The target is an acyl-CoA thioesterase from Betaproteobacteria, with this sequence: MSIDQFSMVHPLRVRWAEADMQGVVFNAHYLAYFDIGITEYWRLLAQGRQEWLDEAFEHLFVVKATVEFHRPARFDDELVVAVRCARLGRSSMTMDFEIHRGEEHLISGQSIYVYARDGKSLPIPDDLRRRIHGFEKIPPL

The starting design is a 66-residue minibinder: SKMKLEIESKPLKEDGEEPKLEITLKAEKDGKEVSPSPKVVLEKDKEEAERWKKEAIEYVEEVLNE

Here is the predicted structure of the unmutated complex.
Amino acid sequence: MSIDQFSMVHPLRVRWAEADMQGVVFNAHYLAYFDIGITEYWRLLAQGRQEWLDEAFEHLFVVKATVEFHRPARFDDELVVAVRCARLGRSSMTMDFEIHRGEEHLISGQSIYVYARDGKSLPIPDDLRRRIHGFEKIPPL
Amino acid sequence: SKMKLEIESKPLKEDGEEPKLEITLKAEKDGKEVSPSPKVVLEKDKEEAERWKKEAIEYVEEVLNE
């Protein structure tokens, strides 16, 4: 998928603490970069309403994450994290991630979230579903 | 060489106990596959879960890159 098809990209710069002594980013940090991107995604959907954002965080749980490491990022790289909702199920949603350095595609990721309370899945609220559909350039499946 | 990582979190059904998660991690590179033993953490203990994931990723990288 072209990065132009992602409805949201978030810039970030690799910091010293995130890289090893050779300047190569520790792979675990890419998961944190995805978390930064997904947090901004929810913030955009919240449209400035903190209580909405807090509610989303309380009920959205990652149950599976996959990451493909194509090329490493390095200290001081300027990256973008691209985020989109690729699929909306009854209680689950699939979030796709890409990390780029300029035109170079470095990392691919996918996380499956479940809407839940007390360890039990619940249907995704209509409001959340509508906000996602209204935000995405390419509708979720 | 490209590495692929898969992490799953599965709730454990324990009535009367604090909620727990079983975290599994599997990595693959060049046809080799490595998976450390699963880790059980309290659902609320996000710091322990993140620490374990970081250590597990470092371990599987070491094994896969030897």

The site is an exposed strand of the target, Val62 to Phe69, together with His70 just beyond it and a helical patch around Asn27, Ala28 and Leu31. The binder's first strand runs antiparallel to the target's, with binder residues 3, 5, 7 and 9 making backbone hydrogen bonds across the seam, while its helix rests on the patch. Every structure and every effect on binding described here is computed, and none is measured. Each round puts mutations into the best binder so far, called the incumbent, and is judged against it.

What happens when the binder's Glu43 goes to Leu? Predicted binding is about the same. This loop position has no steady contact with the target as either residue, so the new hydrophobic side chain has nothing to settle against. Elsewhere, binder Lys54 comes off the target's Ala28, at no evident cost.

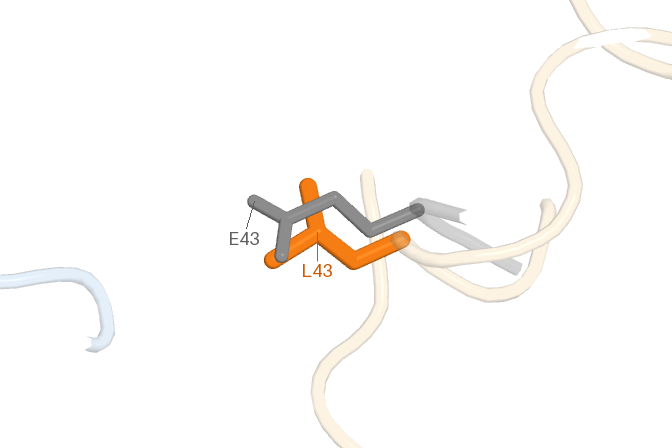
Glu43 to Leu, with the old side chain in gray and the new in orange; target residues, blue in these close-ups, are too distant to appear here. The close-ups each come from a single predicted structure, whose polar contacts are dashed; the discussion ignores those that don't recur across predictions.

How about Met3 to Arg, Ser9 to Leu, Pro38 to Val and Glu58 to Lys together? Computed binding goes down sharply, and the binder can no longer be placed reliably. Met3 lies against the target's Phe69 in the incumbent, so putting a charge on that hydrophobic surface is a plausible cause. Ser9 also belongs to the paired strand, however, and losing Pro38 could alter the fold.

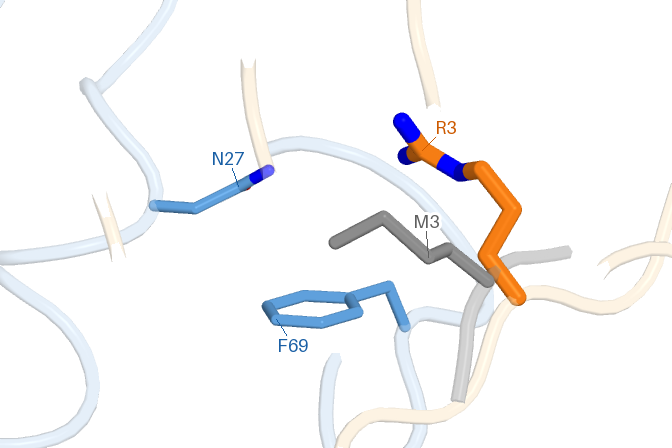
Met3 to Arg, shown with the target's Asn27 and Phe69.

What does Leu5 to Phe do by itself? It is expected to hurt a great deal. Like the leucine, the phenylalanine hydrogen-bonds through its backbone to the target's Val67 and touches Val67 and Phe69. Nearby, the target's Thr66 trades contact with binder Glu6 for Lys4. Such small shifts do not explain the loss, though a rigid ring may be too bulky for this spot.

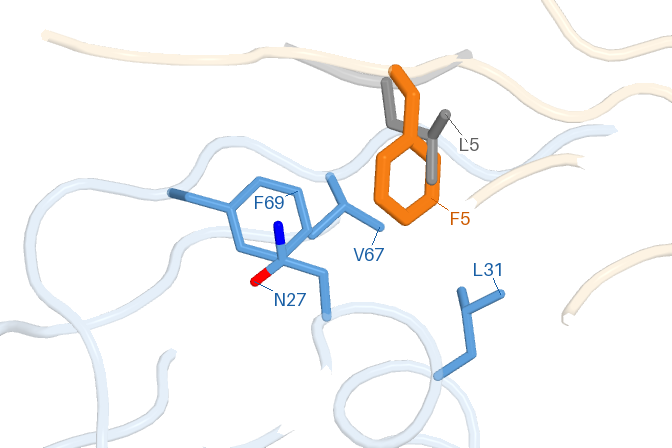
Leu5 to Phe among the target's Asn27, Leu31, Val67 and Phe69.

Suppose the strand and its leading loop take Lys2 to Glu, Leu5 to Ile, Glu8 to Lys and Ser9 to Arg? Predicted binding is weaker. Glu2 gains a hydrogen bond to the target's His70 and Arg9 reaches its Val62, but Ile5 stops nestling against its Val67. Lys8 replaces a salt bridge to the target's Lys64 with a like charge, which may contribute. The starting design stays the incumbent.

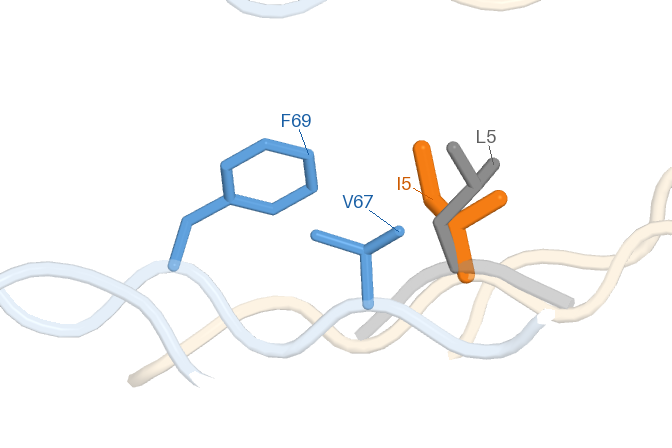
Leu5 to Ile beside the target's Val67 and Phe69.

And with Lys2 to Ser, Lys4 to Phe and Leu5 to Val? Computed binding goes up, and this becomes the incumbent. Ser2 hydrogen-bonds to the target's His70 and touches Glu68, Phe4 shifts from the target's Glu68 to Thr66, and the compact Val5 keeps its backbone bond and its contact with Phe69. Valine and phenylalanine both suit strands, which may help, but no mutation can be credited alone.

The surroundings adjust too: binder Met3 reaches the target's Asn27, and binder Glu43 its Phe61. The gain comes even though binder Glu8 loses its salt bridge and binder Glu50 approaches the similarly charged target Asp35.

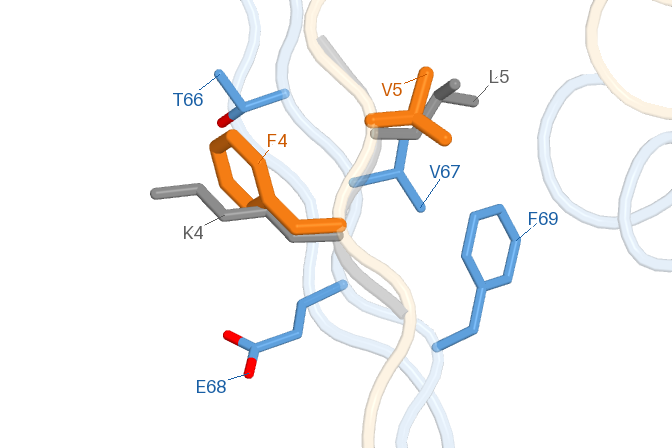
Leu5 to Val and Lys4 to Phe along the target's Thr66, Val67, Glu68 and Phe69.

Where do Phe4 to Leu, Glu6 to Leu, Ile57 to Leu and Glu61 to Asn lead? To much weaker predicted binding. Leu4 only grazes the target strand, and Leu6 gives up both the salt bridge to the target's Lys64 and the contact with Thr66. On the binder's helix, Leu57 additionally reaches the target's Phe69, while Asn61 keeps the hydrogen bond to Asn27 but fits less closely. Looser packing across several positions may be responsible.

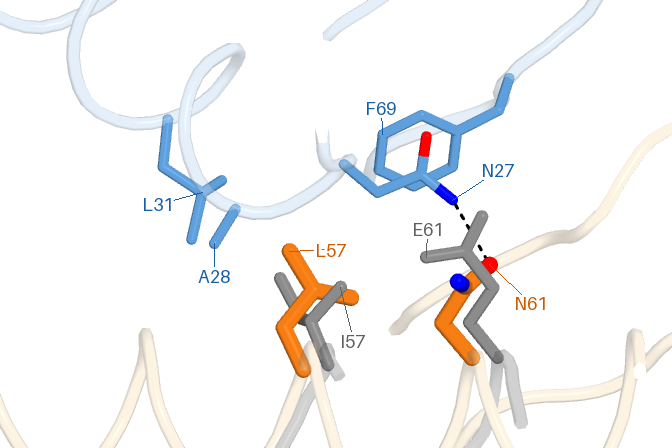
Ile57 to Leu and Glu61 to Asn facing the target's Asn27, Ala28, Leu31 and Phe69.

What comes of Ser2 to Leu, Lys53 to Ile and Glu58 to Phe? Computed binding hardly moves. Leu2 spreads over the target's Glu68, Phe69 and His70 but forfeits the hydrogen bond to His70. Phe58 settles against the target's Phe26, Ala28 and His29, and Ile53, like the lysine, only brushes Leu31. The added hydrophobic contact may be offset by the lost bond, and the mutations are not kept.

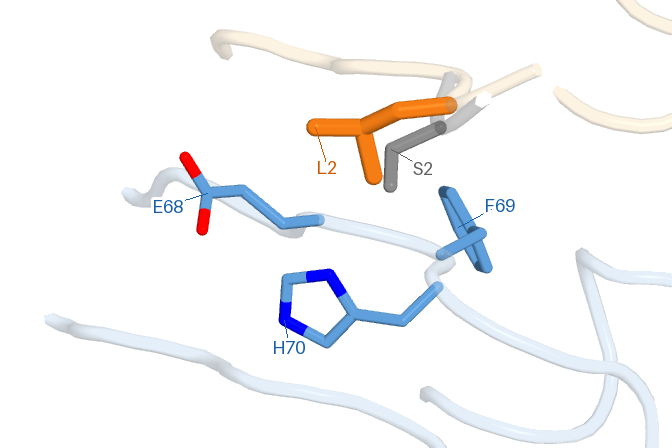
Ser2 to Leu next to the target's Glu68, Phe69 and His70.

Does Phe4 to Arg matter on its own? Predicted binding is essentially unchanged. The arginine still lies on the target's Thr66 and adds a salt bridge to Glu68, a natural match of charges. Meanwhile binder Ser2 moves from the target's Glu68 toward His70, and binder Met3 and Glu43 let go of the target's Asn27 and Phe61. Gains and losses seem to balance, so Phe4 stays.

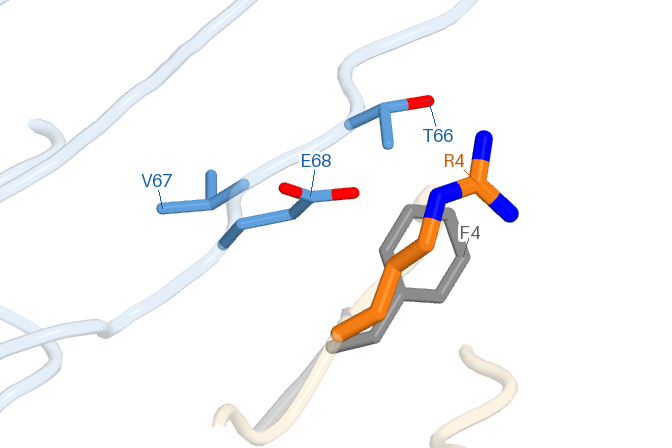
Phe4 to Arg over the target's Thr66, Val67 and Glu68.

What if Glu6 to Trp is combined with Lys54 to Ile and Glu61 to Lys? The set is expected to hurt badly, and no dependable bound arrangement emerges. It removes the acid paired with the target's Lys64, reverses the charge of the residue bonded to its Asn27, and changes the side chain on its Ala28. Disturbing strand and helix at once may leave too little to hold the binder in place.

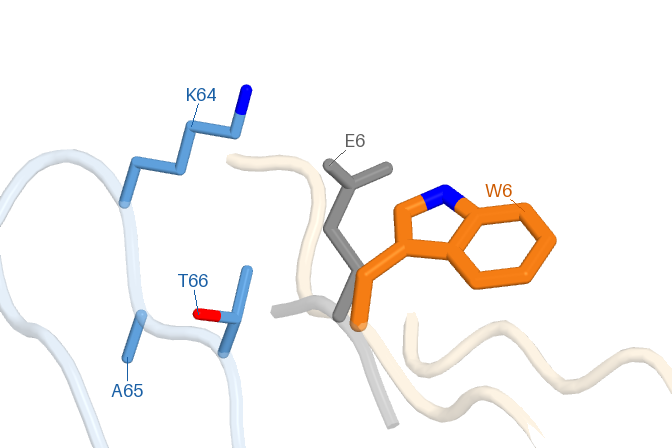
Glu6 to Trp, laid onto the earlier design's pose, with the target's Lys64, Ala65 and Thr66.

How does the strand take Met3 to Asn, Val5 to Gly, Glu6 to Leu and Glu8 to Arg? Computed binding falls steeply, again without a trustworthy pose. Both hydrophobic side chains on the target's Phe69 are gone, and glycine tends to destabilize a strand. The two acids beside the target's Lys64 also disappear, one replaced by a positive charge. Any of these could contribute.

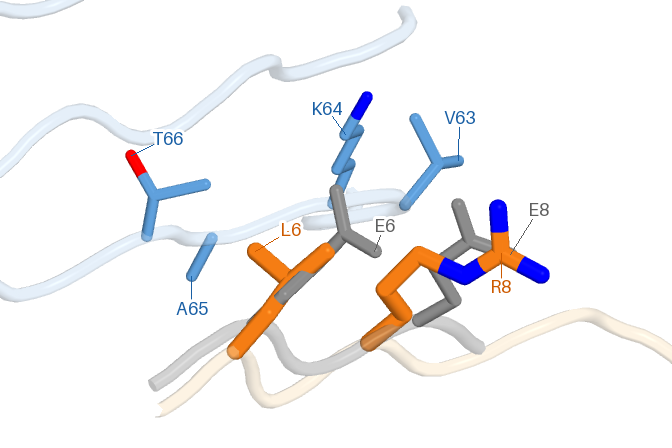
Glu6 to Leu and Glu8 to Arg, laid onto the earlier design's pose, with the target's Val63 to Thr66.

What about Phe4 to Arg alongside Glu8 to Phe, Ser37 to Glu and Lys53 to Ile? Predicted binding is stronger, and all four pass into the new incumbent. Arg4 again bridges to the target's Glu68, and Phe8 rests on its Lys64, whose long hydrocarbon stem can support a ring. Glu37 makes no steady contact, and Ile53 only skims the target's Leu31. Since Arg4 alone changes little, Phe8 is a plausible contributor, though it is not tested separately.

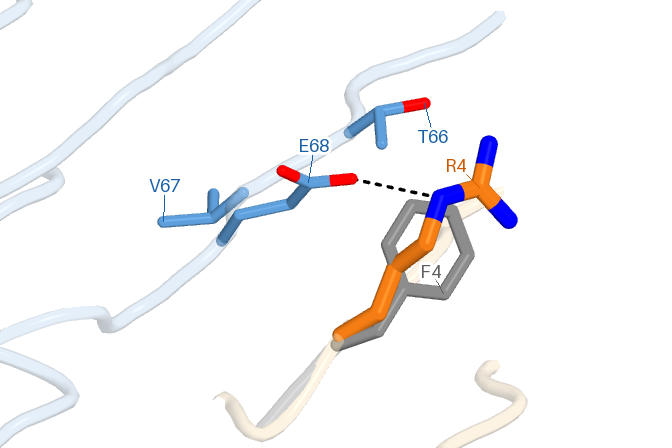
Phe4 to Arg across from the target's Thr66, Val67 and Glu68.

What follows from Ser2 to Leu, Ser9 to Asp and Glu43 to Met? Computed binding goes down. Leu2 once more exchanges the hydrogen bond to the target's His70 for broader contact, and Met43 stays clear of the target. Asp9 keeps the backbone bond to the target's Val63, but aspartate is a poor strand former and is here charged beside valines. As Leu2 appears earlier in a neutral set, Asp9 is a reasonable suspect.

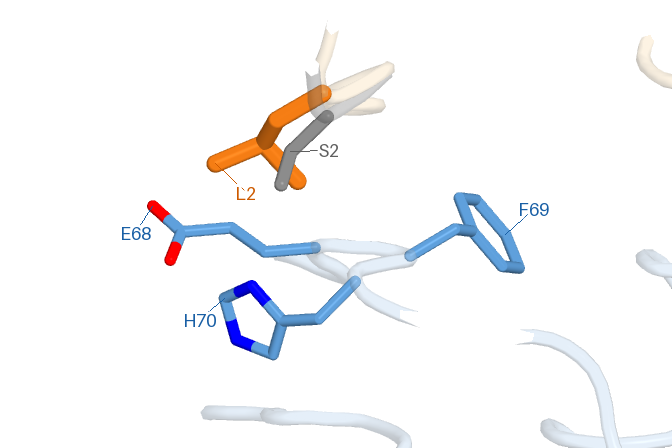
Ser2 to Leu against the target's Glu68, Phe69 and His70.

Is anything changed by Ile7 to Met, Lys13 to Glu and Glu43 to Asp? Predicted binding holds level. Met7 preserves the backbone bond to the target's Ala65, and its longer, flexible side chain reaches Ala65 and Leu31. In the binder's loops, Glu13 loses a faint touch on the target's Asp118 and Gly119, and Asp43 has no steady partner. The extra contact brings no net gain, and the incumbent stands.

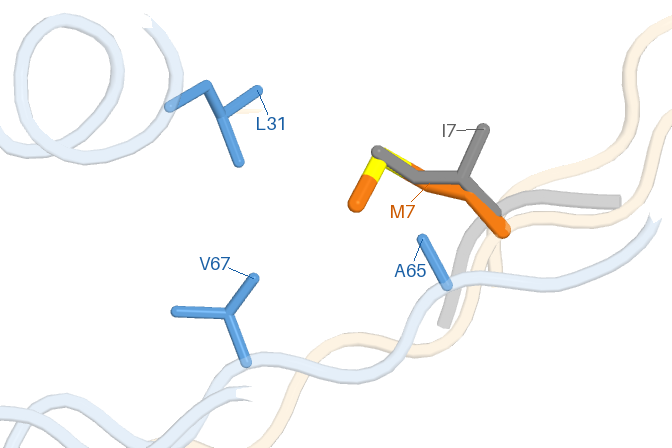
Ile7 to Met near the target's Leu31, Ala65 and Val67.

What does Glu43 to Leu do in the present incumbent? Computed binding again stays where it is. Neither side chain holds a lasting contact with the target, which suggests this loop position has little say in the interface.

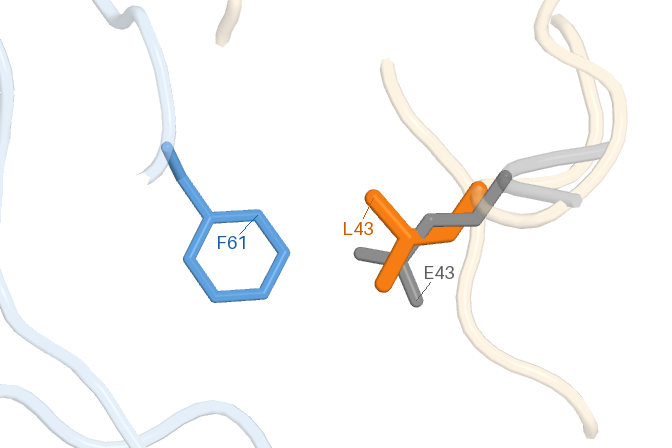
Glu43 to Leu, with the target's Phe61.

And the binder's own Val63 to Glu? It is expected neither to help nor to hurt. This residue sits near the end of the binder's helix and has no steady target contact before or after, so the added charge is probably left facing solvent.

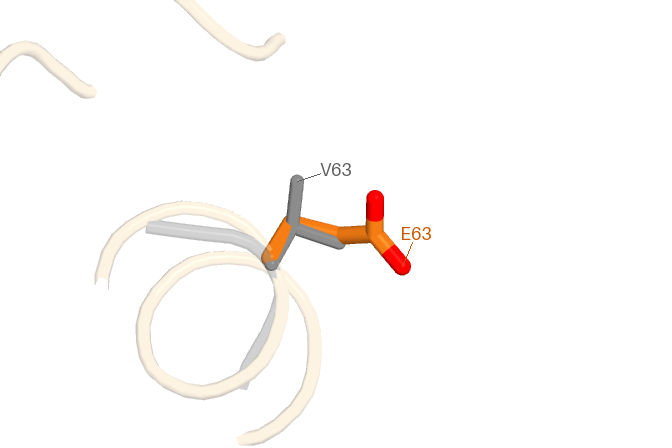
Binder Val63 to Glu, with no target residue near enough to be drawn.

What is the effect of shortening Glu6 to Asp? Predicted binding is much as before. The shorter acid loses the salt bridge to the target's Lys64 and hydrogen-bonds to Thr66 instead, while binder Arg4 comes near the like-charged Lys64. One polar partner can apparently stand in for another here. Glu6 is retained.

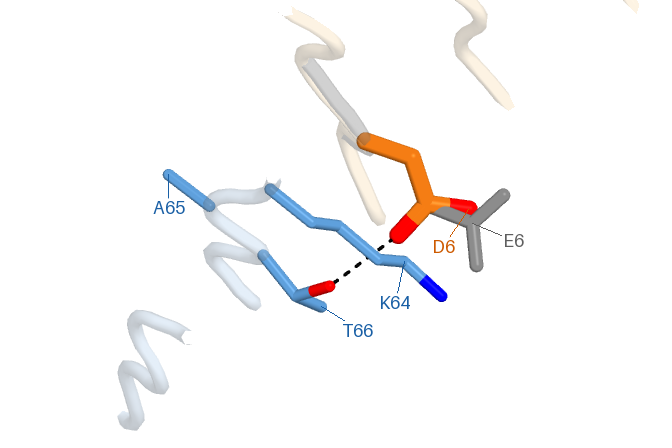
Glu6 to Asp beside the target's Lys64, Ala65 and Thr66.

How does Ser9 to Trp fare? Computed binding goes up, making this the incumbent. Serine offers only a backbone hydrogen bond to the target's Val63. Tryptophan keeps that bond and lays its broad ring along the target's Val62, Val63, Lys64 and Ala65. With no other mutation involved, the gain belongs to Trp9, probably because it covers a largely hydrophobic stretch that serine leaves open.

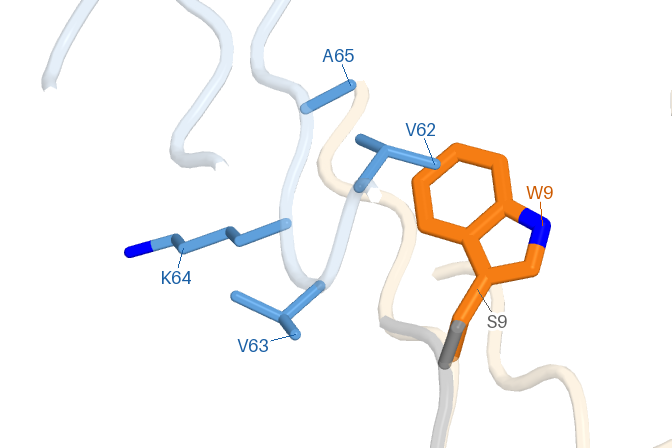
Ser9 to Trp with the target's Val62, Val63, Lys64 and Ala65.

What do Phe8 to Tyr, Ile53 to Asp and Lys54 to Leu bring? They are expected to hurt. Their contacts match the old ones: Tyr8 on the target's Lys64, Asp53 just touching Leu31, and Leu54 on Ala28. Binder Glu6 loses its salt bridge to Lys64, but Asp6 manages without one, so the contacts leave the drop largely unexplained.

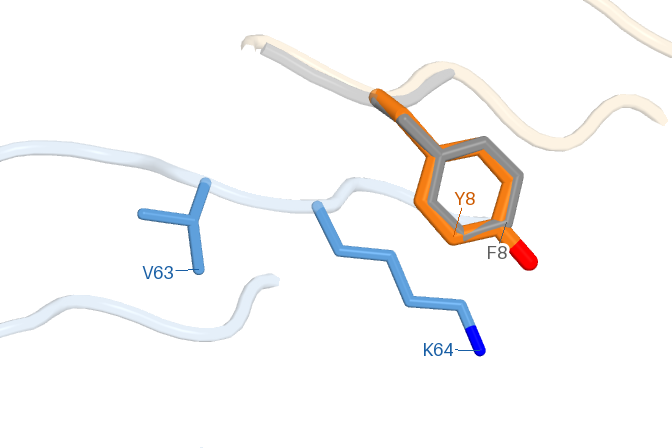
Phe8 to Tyr by the target's Val63 and Lys64.

What happens with Lys54 to Tyr alone? Predicted binding shows no real change, and the mutation is not adopted. Tyrosine leans on the target's Ala28 as lysine does, and that small methyl group seems to be served equally well by a ring or a lysine stem.

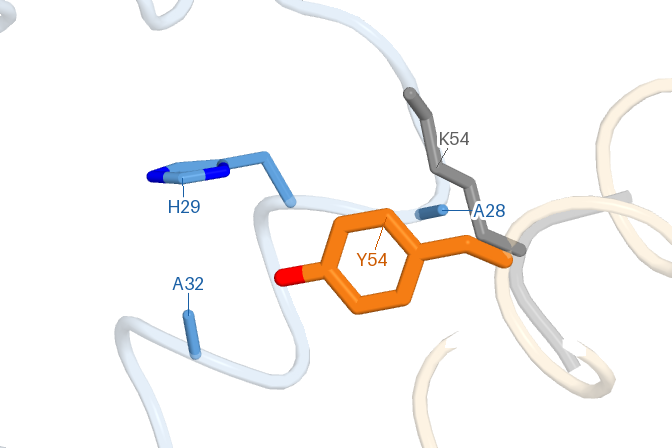
Lys54 to Tyr near the target's Ala28, His29 and Ala32.

The best design overall is the incumbent carrying Trp9, with a confidently modelled interface and far stronger predicted binding than the start. It keeps Lys2 to Ser, Lys4 to Arg, Leu5 to Val, Glu8 to Phe, Ser9 to Trp, Ser37 to Glu and Lys53 to Ile, and its sequence is: SSMRVEIFWKPLKEDGEEPKLEITLKAEKDGKEVSPEPKVVLEKDKEEAERWIKEAIEYVEEVLNE

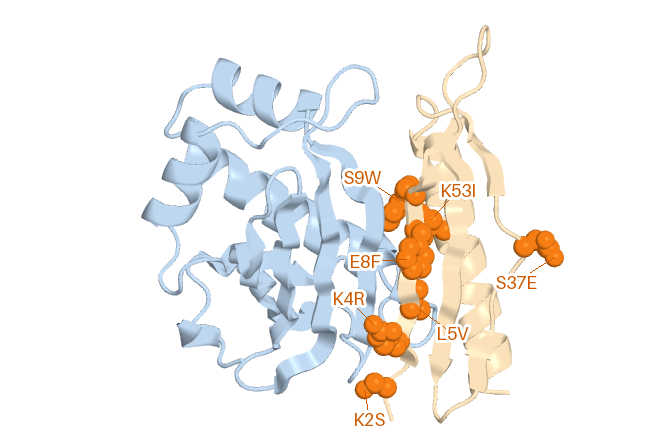
The whole final complex, with the target pale blue, the binder pale orange and side chains that differ from the start as orange spheres.

For this target, the predictions favor a binder strand whose residues 3, 5, 7 and 9 pair with the backbone of the target's Phe69, Val67, Ala65 and Val63. The clearest single gain is a large aromatic at binder position 9. Methionine at 3 and a compact aliphatic residue at 5 cover the target's Phe69, and position 7 accepts isoleucine or methionine. On the strand's other face, the best design has arginine at 4 for the target's Glu68, and an acid at 6 and phenylalanine at 8 beside its Lys64. Ser2 bonds to the target's His70, while binder Lys54, Ile57 and Glu61 hold the helix against the target's Asn27 and Ala28.

The predictions most clearly disfavor phenylalanine at binder position 5. On evidence from combined mutations only, they also caution against polar residues at 3, glycine at 5, hydrophobic residues at 6, positive charge at 8, aspartate at 9 and replacing Glu61. Changes at binder positions with no steady target contact, such as 43 and 63, are expected to do little.